# Mutations in a nanobody directed at a response regulator receiver protein

The target was a response regulator receiver protein from Pirellulaceae.

Target sequence: MTNRLTIAVIDNDESIRTALRRLLQASGYSVTTFASAEAFLQETVADGPDCLLLDMRLGGTTGLQLQQILLNADRSIPTVFLTSQQDHLSRQSAMQAGAFDVLRKPIDAEILLDSIHHALNHT

Starting nanobody, numbered sequentially rather than by an antibody scheme: EVQLLESGGGLVQPGGSLRLSCAASGRTSNIRDMAWFRQAPGKERELVSEIWRNGDIYYADSVKGRFTISRDNSKNTLYLQMNSLKPEDTAVYYCNAWVWEDRTSKGYWGQGTLVTVSS

Predicted structure:
């Protein structure tokens, strides 16, 4: 029995969640998707995902706010932020908050998979 | 661990040009993004230009059209070509790099190189 690493995707855009699920499943990951930070927080219990793909702009709780909530709860998860525009302030804020990477939409598959691979390498 | 060493600063007249270099050494294979910041006397450090791992480039409005950032990965060197220099460009220019470490990216800074634009 092979345990797959789990990637959680939080993005309010269903087409993005669907595309990312397909890409990541084809690459051998177990994938869960959430339309909001609140939905993620309510479902995550014991260990949670191995890596988090997190939309920068969420309706309620923002991606940066979610990162802070997880940090405050001692639930640090390697996080790759997804942004829809080149905004140096948002990127700097995410990096200073400890993000593993920040990627611009539309997501280049090779770049995303490389970021996830490095995020899952604990050494 | 990454070490950053800037060079190319100096004194130049308004309208002149300078090219800054930032040589990276150490564990350079994990470098993601690189940037130039500057700090004028009595001011906060500000982002001048940034080049992302995917090739995207940002310029501050105050330098657009005058400055060009570039990166030579074979030499692990970041460049800033500064043209049409103005007195308000006078500052210490810092190289910055974000490097993959553990579960985060860690920022590294060079020592800075002084650029003075004065008639």
């Amino acid at each position: 029995m092979t345990n797959r690493l789990t990637i959680a995707v939080i993005d309010n855009d269903e087409s993005i969640r669907t595309a990312l699920r397909r890409l990541l499943q084809a690459s051998g990951y177990s994938v869960t998707t959430f339309a909001s930070a609140e939905a993620f927080l309510q479902e995550t219990v014991a260990d949670g995902p191995d890596c988090l793909l997190l939309d920068m702009r969420l309706g309620g709780t923002t991606g940066l706010q979610l990162q802070q909530i997880l940090l405050n709860a001692d639930r640090s998860i390697p996080t790759v932020f997804l942004t829809s525009q080149q905004d140096h302030l948002s990127r700097q804020s995410a990096m200073q908050a400890g993000a593993f990477d920040v990627l611009r939409k539309p997501i280049d598959a090779e770049i995303l998979l490389d970021s996830i691979h490095h995020a899952l390498n604990h050494t | 661990e990454v070490q950053l060493l800037e060079s190319g600063g100096g004194l130049v007249q308004p309208g002149g040009s300078l090219r800054l270099s930032c040589a990276a050494s150490g564990r350079t294979s994990n470098i993601r993004d690189m940037a130039w910041f500057r700090q004028a006397p009595g001011k906060e450090r500000e982002l001048v230009s940034e080049i992302w791992r995917n090739g995207d480039i940002y310029y501050a409005d105050s330098v657009k059209g005058r400055f060009t950032i570039s990166r030579d990965n074979s030499k692990n060197t970041l460049y800033l070509q500064m043209n049409s220099l103005k007195p308000e460009d006078t500052a210490v220019y810092y190289c910055n790099a974000w490097v993959w470490e553990d579960r985060t990216s860690k920022g590294y800074w060079g020592q800075g190189t002084l650029v003075t634009v004065s008639s």

All structures and outcomes described here were computed, not measured, and remain unverified predictions.

1. The starting nanobody served as the reference for p.Ser105Thr, in CDR3. Ser105 made a backbone-to-backbone hydrogen bond with target Ala99 and also bonded to the backbone of target Phe100. The modelled interaction got weaker, and the mutation was dropped. The mutant could not be placed reliably on the target. Threonine keeps the hydroxyl, so its extra methyl group may have fitted poorly in this arrangement of the loop.

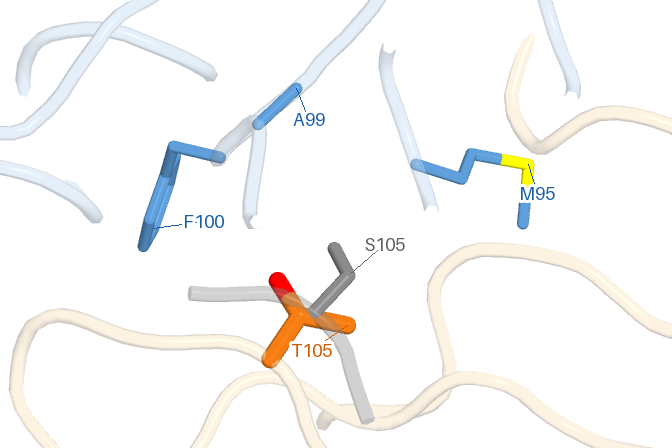
The p.Ser105Thr site near target Met95, Ala99 and Phe100, with the old side chain in gray, the new one in orange and target residues in blue. Here and below, any dashes link polar atoms that lie close in one sampled model; the text counts only contacts that most of the models share.

2. The mutation p.Arg53Asn shortened a CDR2 side chain that formed salt bridges with target Asp101 and Asp114 and hydrogen bonds with target Ser115 and the Ile111 backbone. It was predicted to be harmful, and the reference stood. No dependable binding geometry emerged, suggesting that the starting design relied on arginine's reach and charge.

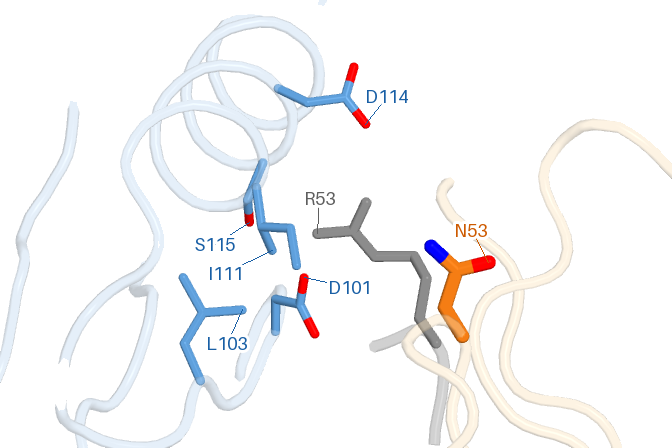
The p.Arg53Asn site with target Asp101, Ile111, Asp114 and Ser115.

3. One mutant combined p.Arg32Phe, p.Arg103Lys and p.Ser105Gly. In CDR1, Arg32 lay against target Met95 and paired with Asp101, although it also approached the like charge of target Arg91. In CDR3, Arg103 touched target Pro78 and hydrogen-bonded to His122, while Ser105 held the target backbone. The result was a predicted loss, and none was kept. The complex became uncertain, and the cost could not be divided among the mutations.

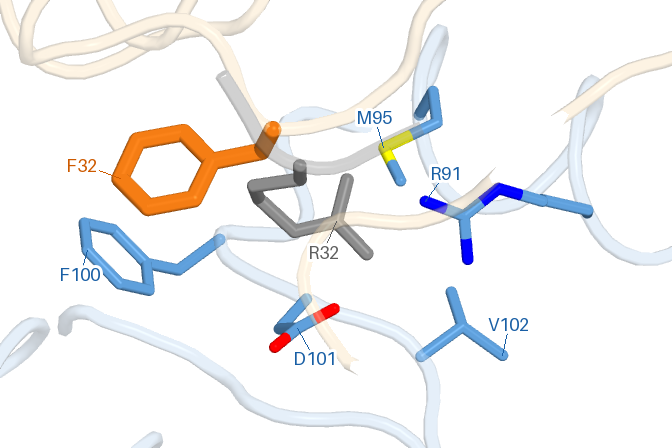
The p.Arg32Phe site with target Arg91, Met95 and Asp101.

4. In CDR2, p.Asn54His replaced a residue that only grazed target Arg104 and Ile111. The modelled interaction got stronger, and this mutant became the reference. His54 rested against target Ile111, and the nanobody shifted. Its Trp98 gained a hydrogen bond to target Gln92, and its Trp100 reached target Pro78 and Ala99. Its Arg32 moved away from target Arg91 and packed less against Asp101, while its Arg53 lost the bond to target Ser115. The ring probably supplied packing surface that asparagine lacked, and the repositioning may have eased charge repulsion.

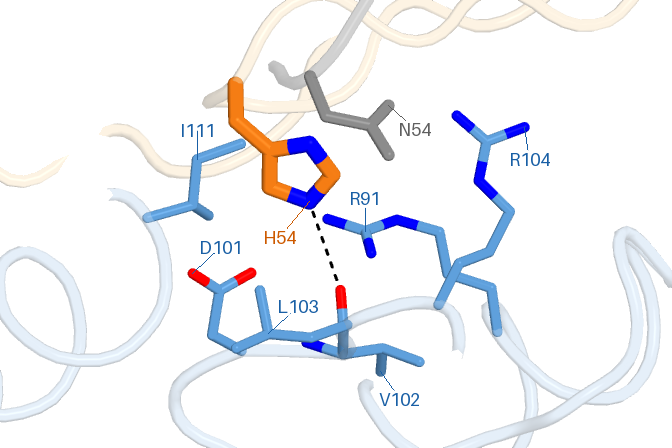
The p.Asn54His site with target Asp101, Val102, Leu103, Arg104 and Ile111.

5. The mutation p.Arg53Asn was then made on the His54 background, where Arg53 paired with target Asp101 and Asp114 and hydrogen-bonded to His118. This time it brought a predicted gain and was carried forward. Asn53 hydrogen-bonded to target Asp101, and nanobody Trp52 reached target Gln86. Nanobody Arg32, Trp98 and Trp100 gave up contacts with target Met95, Gln92 and the His122 backbone, respectively. The contacts alone did not explain the gain, but the contrast with mutant 2 suggested that His54 had made the long arginine dispensable.

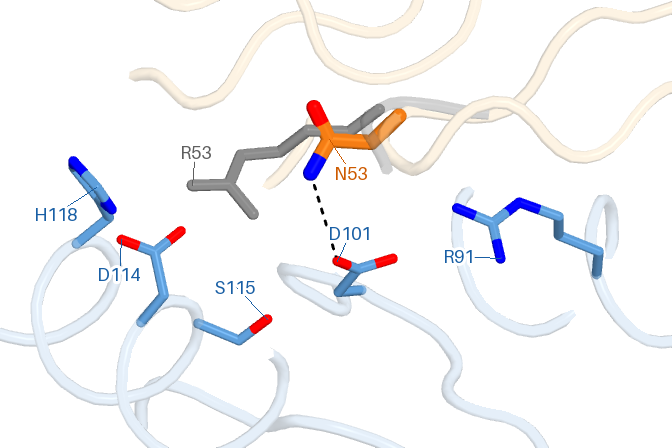
The p.Arg53Asn site with target Asp101, Asp114 and His118.

6. The mutation p.Ser105Ile introduced a larger, nonpolar side chain. Ser105 now sat against target Gly98, bonding backbone to backbone with it and also to the Ala99 backbone. A large predicted loss followed, and serine stayed. The model found no trustworthy placement for the mutant. Isoleucine lacks a hydroxyl and was probably too bulky so close to the target's main chain.

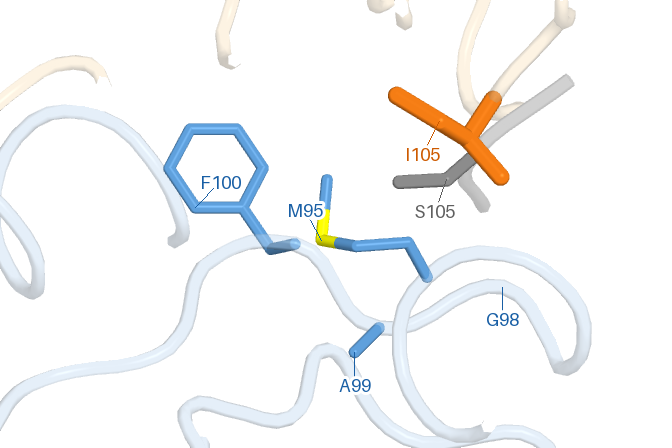
The p.Ser105Ile site with target Gly98, Ala99 and Phe100.

7. The mutations p.Asn30Lys, p.Tyr58Gln and p.Trp100Ser were made together, one in each CDR. Asn30 touched and hydrogen-bonded to target His122, and Tyr58 did the same with target His88. Trp100 covered target Pro78, Phe100, Ala119 and His122. The modelled interaction got much weaker, so the set was discarded. The mutant had no well-defined position on the target. Removing the broad tryptophan ring was a plausible cause, though its effect was not isolated.

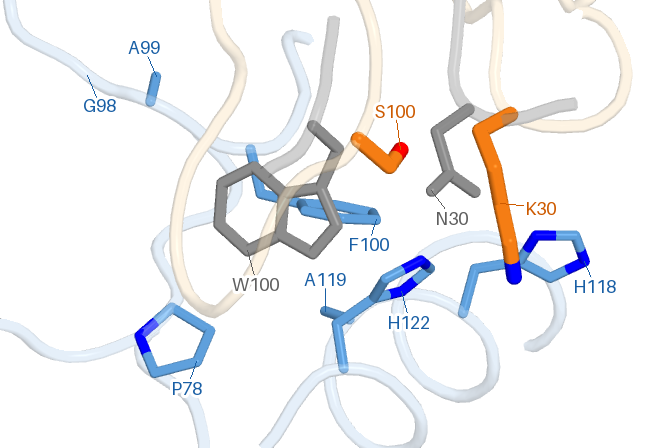
The p.Trp100Ser and p.Asn30Lys sites with target Pro78, Phe100, Ala119 and His122.

8. The mutation p.Ser105Thr was revisited with the serine lying against the target's Gly98–Ala99 loop. It was predicted to be harmless but offered no clear gain, and the reference was unchanged. Thr105 preserved the hydrogen bonds and added contact with target Met95. Compared with mutants 1 and 6, this suggested that the repositioned loop could accept an extra methyl group on a small, hydroxyl-bearing residue.

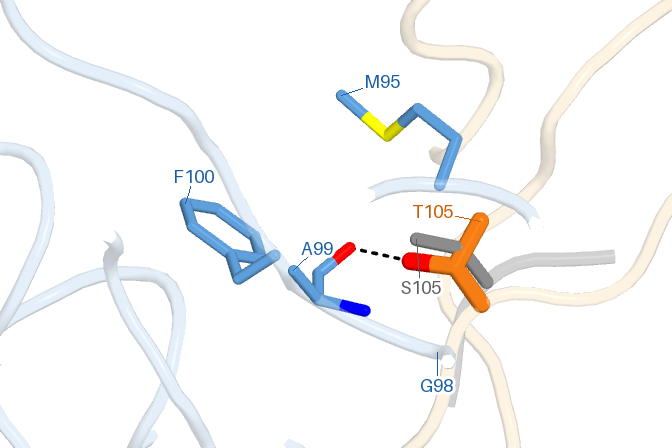
The p.Ser105Thr site with target Met95, Gly98 and Ala99.

9. In CDR2, p.Trp52Phe reduced an aromatic side chain that lay against target Gln86 and Arg91. The modelled interaction weakened, and tryptophan was retained. Phe52 still met Arg91 but no longer reached Gln86. With its neighbors unchanged, the smaller ring apparently gave up surface without finding any in return.

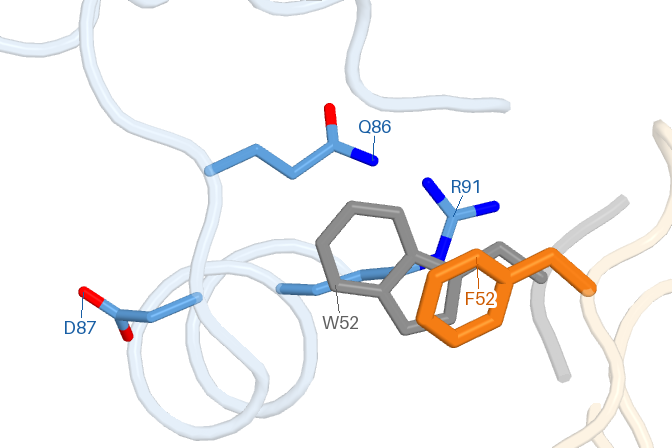
The p.Trp52Phe site with target Gln86 and Arg91.

10. The same p.Trp52Phe was combined with p.Asp33Leu in CDR1 and p.Trp98Phe in CDR3. Asp33 formed a salt bridge with target Arg91, Trp52 touched target Gln86 and Arg91, and Trp98 lay over target Met95 and Gln96. The combination was predicted to be helpful and became the reference. Leu33 now met target Met95, Phe52 contacted target Arg91, Met95 and Val102, and Phe98 kept its predecessor's partners. Nanobody Glu50 gained a salt bridge with target Arg91, framework Phe37 reached target Gln92, and His54 bonded to the backbone of target Val102. A nonpolar cluster around Met95, with Glu50 compensating for the lost charge, probably explained the gain. Because p.Trp52Phe alone had been a predicted loss, its value seemed to depend on its companions.

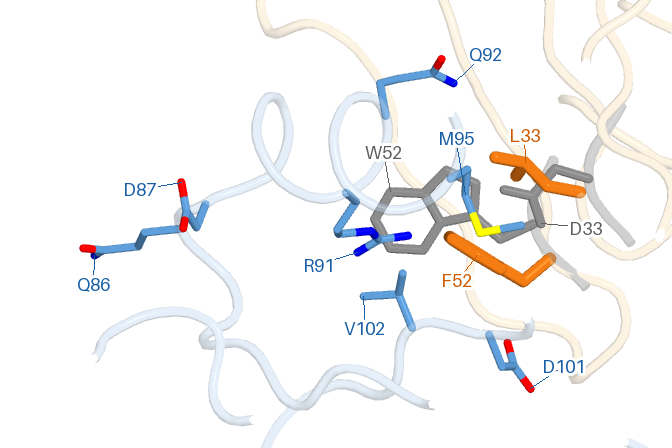
The p.Trp52Phe and p.Asp33Leu sites with target Arg91, Met95 and Val102.

11. Another mutant carried p.Ile57Leu, p.Phe98Trp and p.Ser105Val. Ile57 of CDR2 only brushed target Arg104, Phe98 covered target Met95 and Gln96, and Ser105 bonded to the target backbone at Gly98 and Ala99. The predicted loss was large, and the reference stood. No reliable complex was obtained. Valine, like isoleucine in mutant 6, removed the hydroxyl at position 105, but the other mutations may also have contributed.

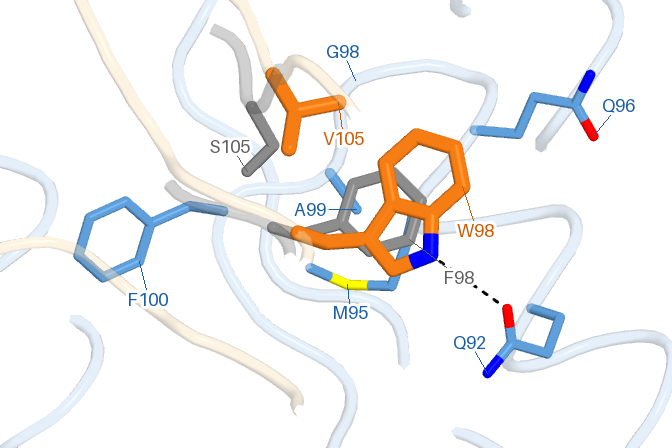
The p.Ser105Val and p.Phe98Trp sites with target Met95, Gln96, Gly98 and Ala99.

12. The mutations p.Phe52Trp, p.His54Asp and p.Phe98Tyr came together. Both phenylalanines belonged to the cluster around target Met95. His54 hydrogen-bonded to target Asp101 and the Val102 backbone and lay against Leu103 and Ile111. The modelled interaction became far weaker, and all were rejected. Trp52 and Tyr98 kept the same partners, but Asp54 exchanged the histidine's contacts for a salt bridge with target Arg91. The nanobody moved, so that its Glu50 lost target Arg91 and Gln92 and its Arg32 lost target Phe100, although its Trp100 gained contacts. Aspartate probably suited the acidic and nonpolar surroundings of position 54 poorly, but it was not tested alone.

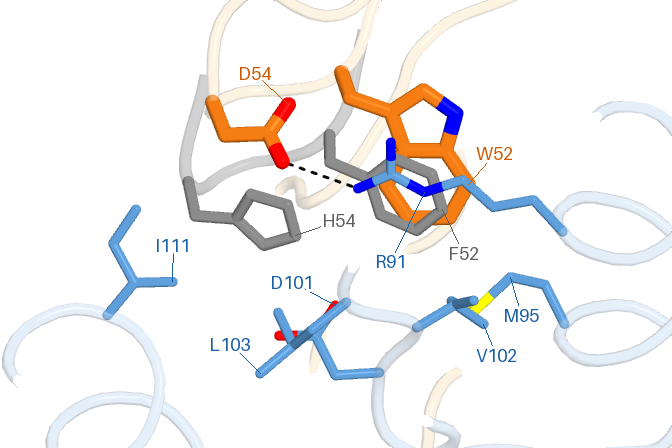
The p.Phe52Trp and p.His54Asp sites with target Arg91, Met95, Asp101, Leu103 and Ile111.

13. The mutation p.Arg32Ile removed a charge that paired with target Asp101, on a side chain that also rested against target Phe100. It was predicted to be harmful and was not kept. Ile32 touched target Met95, Phe100 and Asp101, and nanobody Ser105 gained a bond to the Met95 backbone. The added contacts apparently could not repay the loss of the salt bridge.

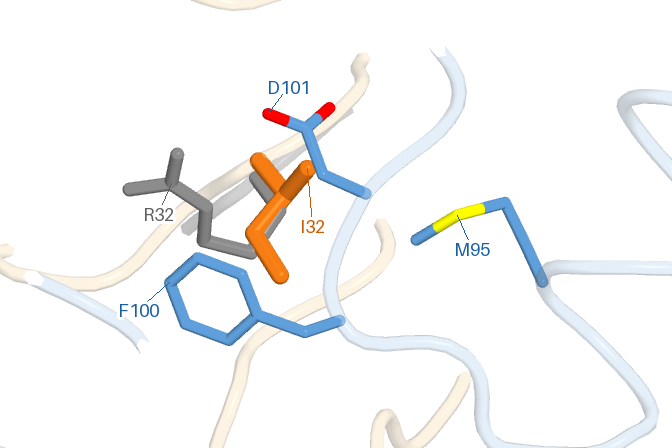
The p.Arg32Ile site with target Met95, Phe100 and Asp101.

14. A further mutant joined p.Glu50Trp, p.Tyr58Gln and p.Thr104Leu. In CDR2, Glu50 paired with target Arg91 and hydrogen-bonded to Gln92, while Tyr58 held target His88. Thr104 of CDR3 scarcely reached target Gly98. A large predicted loss left the reference in place. Trp50 lay against target Arg91, Gln58 touched target His88 and bonded to Arg91, and Leu104 met target Gly98. The nanobody shifted, and its Phe52 lost target Arg91. Removing that arginine's acidic partner was a likely cost, though inseparable from the other changes.

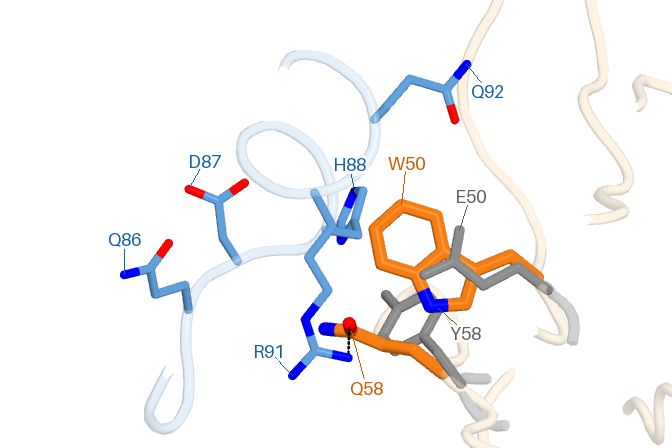
The p.Glu50Trp and p.Tyr58Gln sites with target His88, Arg91 and Gln92.

15. The mutations p.Phe52Trp, p.His54Ser and p.Ser105Thr were combined. Phe52 contacted target Arg91, Met95 and Val102, His54 engaged target Asp101, Val102, Leu103 and Ile111, and Ser105 held the target's Gly98–Ala99 loop. The set was predicted to be very harmful and was dropped. Trp52 and Thr105 kept those partners, whereas Ser54 made no lasting contact. Nanobody Asn30 reached target His122, but Phe37 lost target Gln92 and Glu50 lost its salt bridge with target Arg91. As in mutant 12, losing histidine was a likely cause, although both mutants also restored Trp52, whose bulk may have disturbed the cluster.

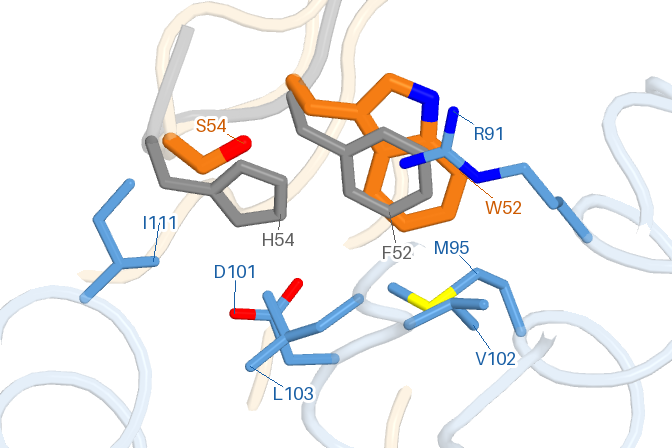
The p.Phe52Trp and p.His54Ser sites with target Arg91, Met95, Val102, Leu103 and Ile111.

The best design was mutant 10, carrying p.Asp33Leu, p.Trp52Phe, p.Arg53Asn, p.Asn54His and p.Trp98Phe. Its interface was modelled with confidence, and its predicted gain over the starting nanobody was large.

Final sequence: EVQLLESGGGLVQPGGSLRLSCAASGRTSNIRLMAWFRQAPGKERELVSEIFNHGDIYYADSVKGRFTISRDNSKNTLYLQMNSLKPEDTAVYYCNAFVWEDRTSKGYWGQGTLVTVSS

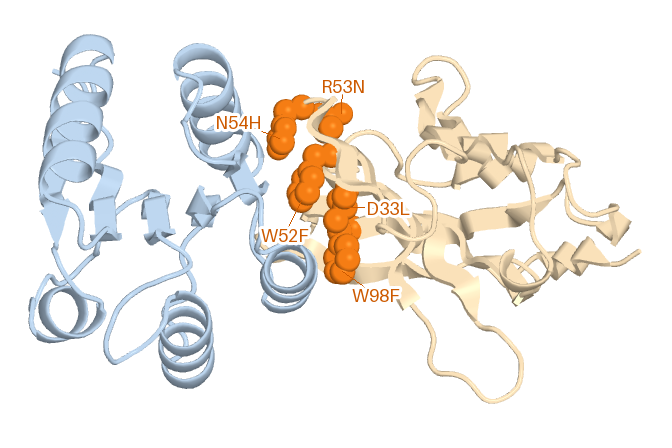
The whole final complex, with the target in pale blue, the nanobody in pale orange and side chains that differ from the start as orange spheres.

For this target, the predictions favored a nonpolar cluster bordered by matched charges. Nanobody Leu33, Phe52 and Phe98, favored as a set, surrounded target Met95. Acidic Glu50 and Asp56 met target Arg91, with Asp56 also pairing with Arg104, while basic Arg32 met target Asp101. At nanobody position 54, histidine offered both hydrogen bonding and a ring to set against target Leu103 and Ile111, and only with it present was asparagine preferred at 53. Aromatic Tyr58 and Trp100 covered target His88 and the Pro78–Phe100 patch, though neither was tested alone. Position 105 favored a small hydroxyl-bearing side chain beside the target's Gly98–Ala99 backbone. The predictions argued against branched nonpolar residues at 105, removal of the charge at 32, and p.Trp52Phe on its own, as well as combinations that sacrificed Glu50, His54 or Trp100.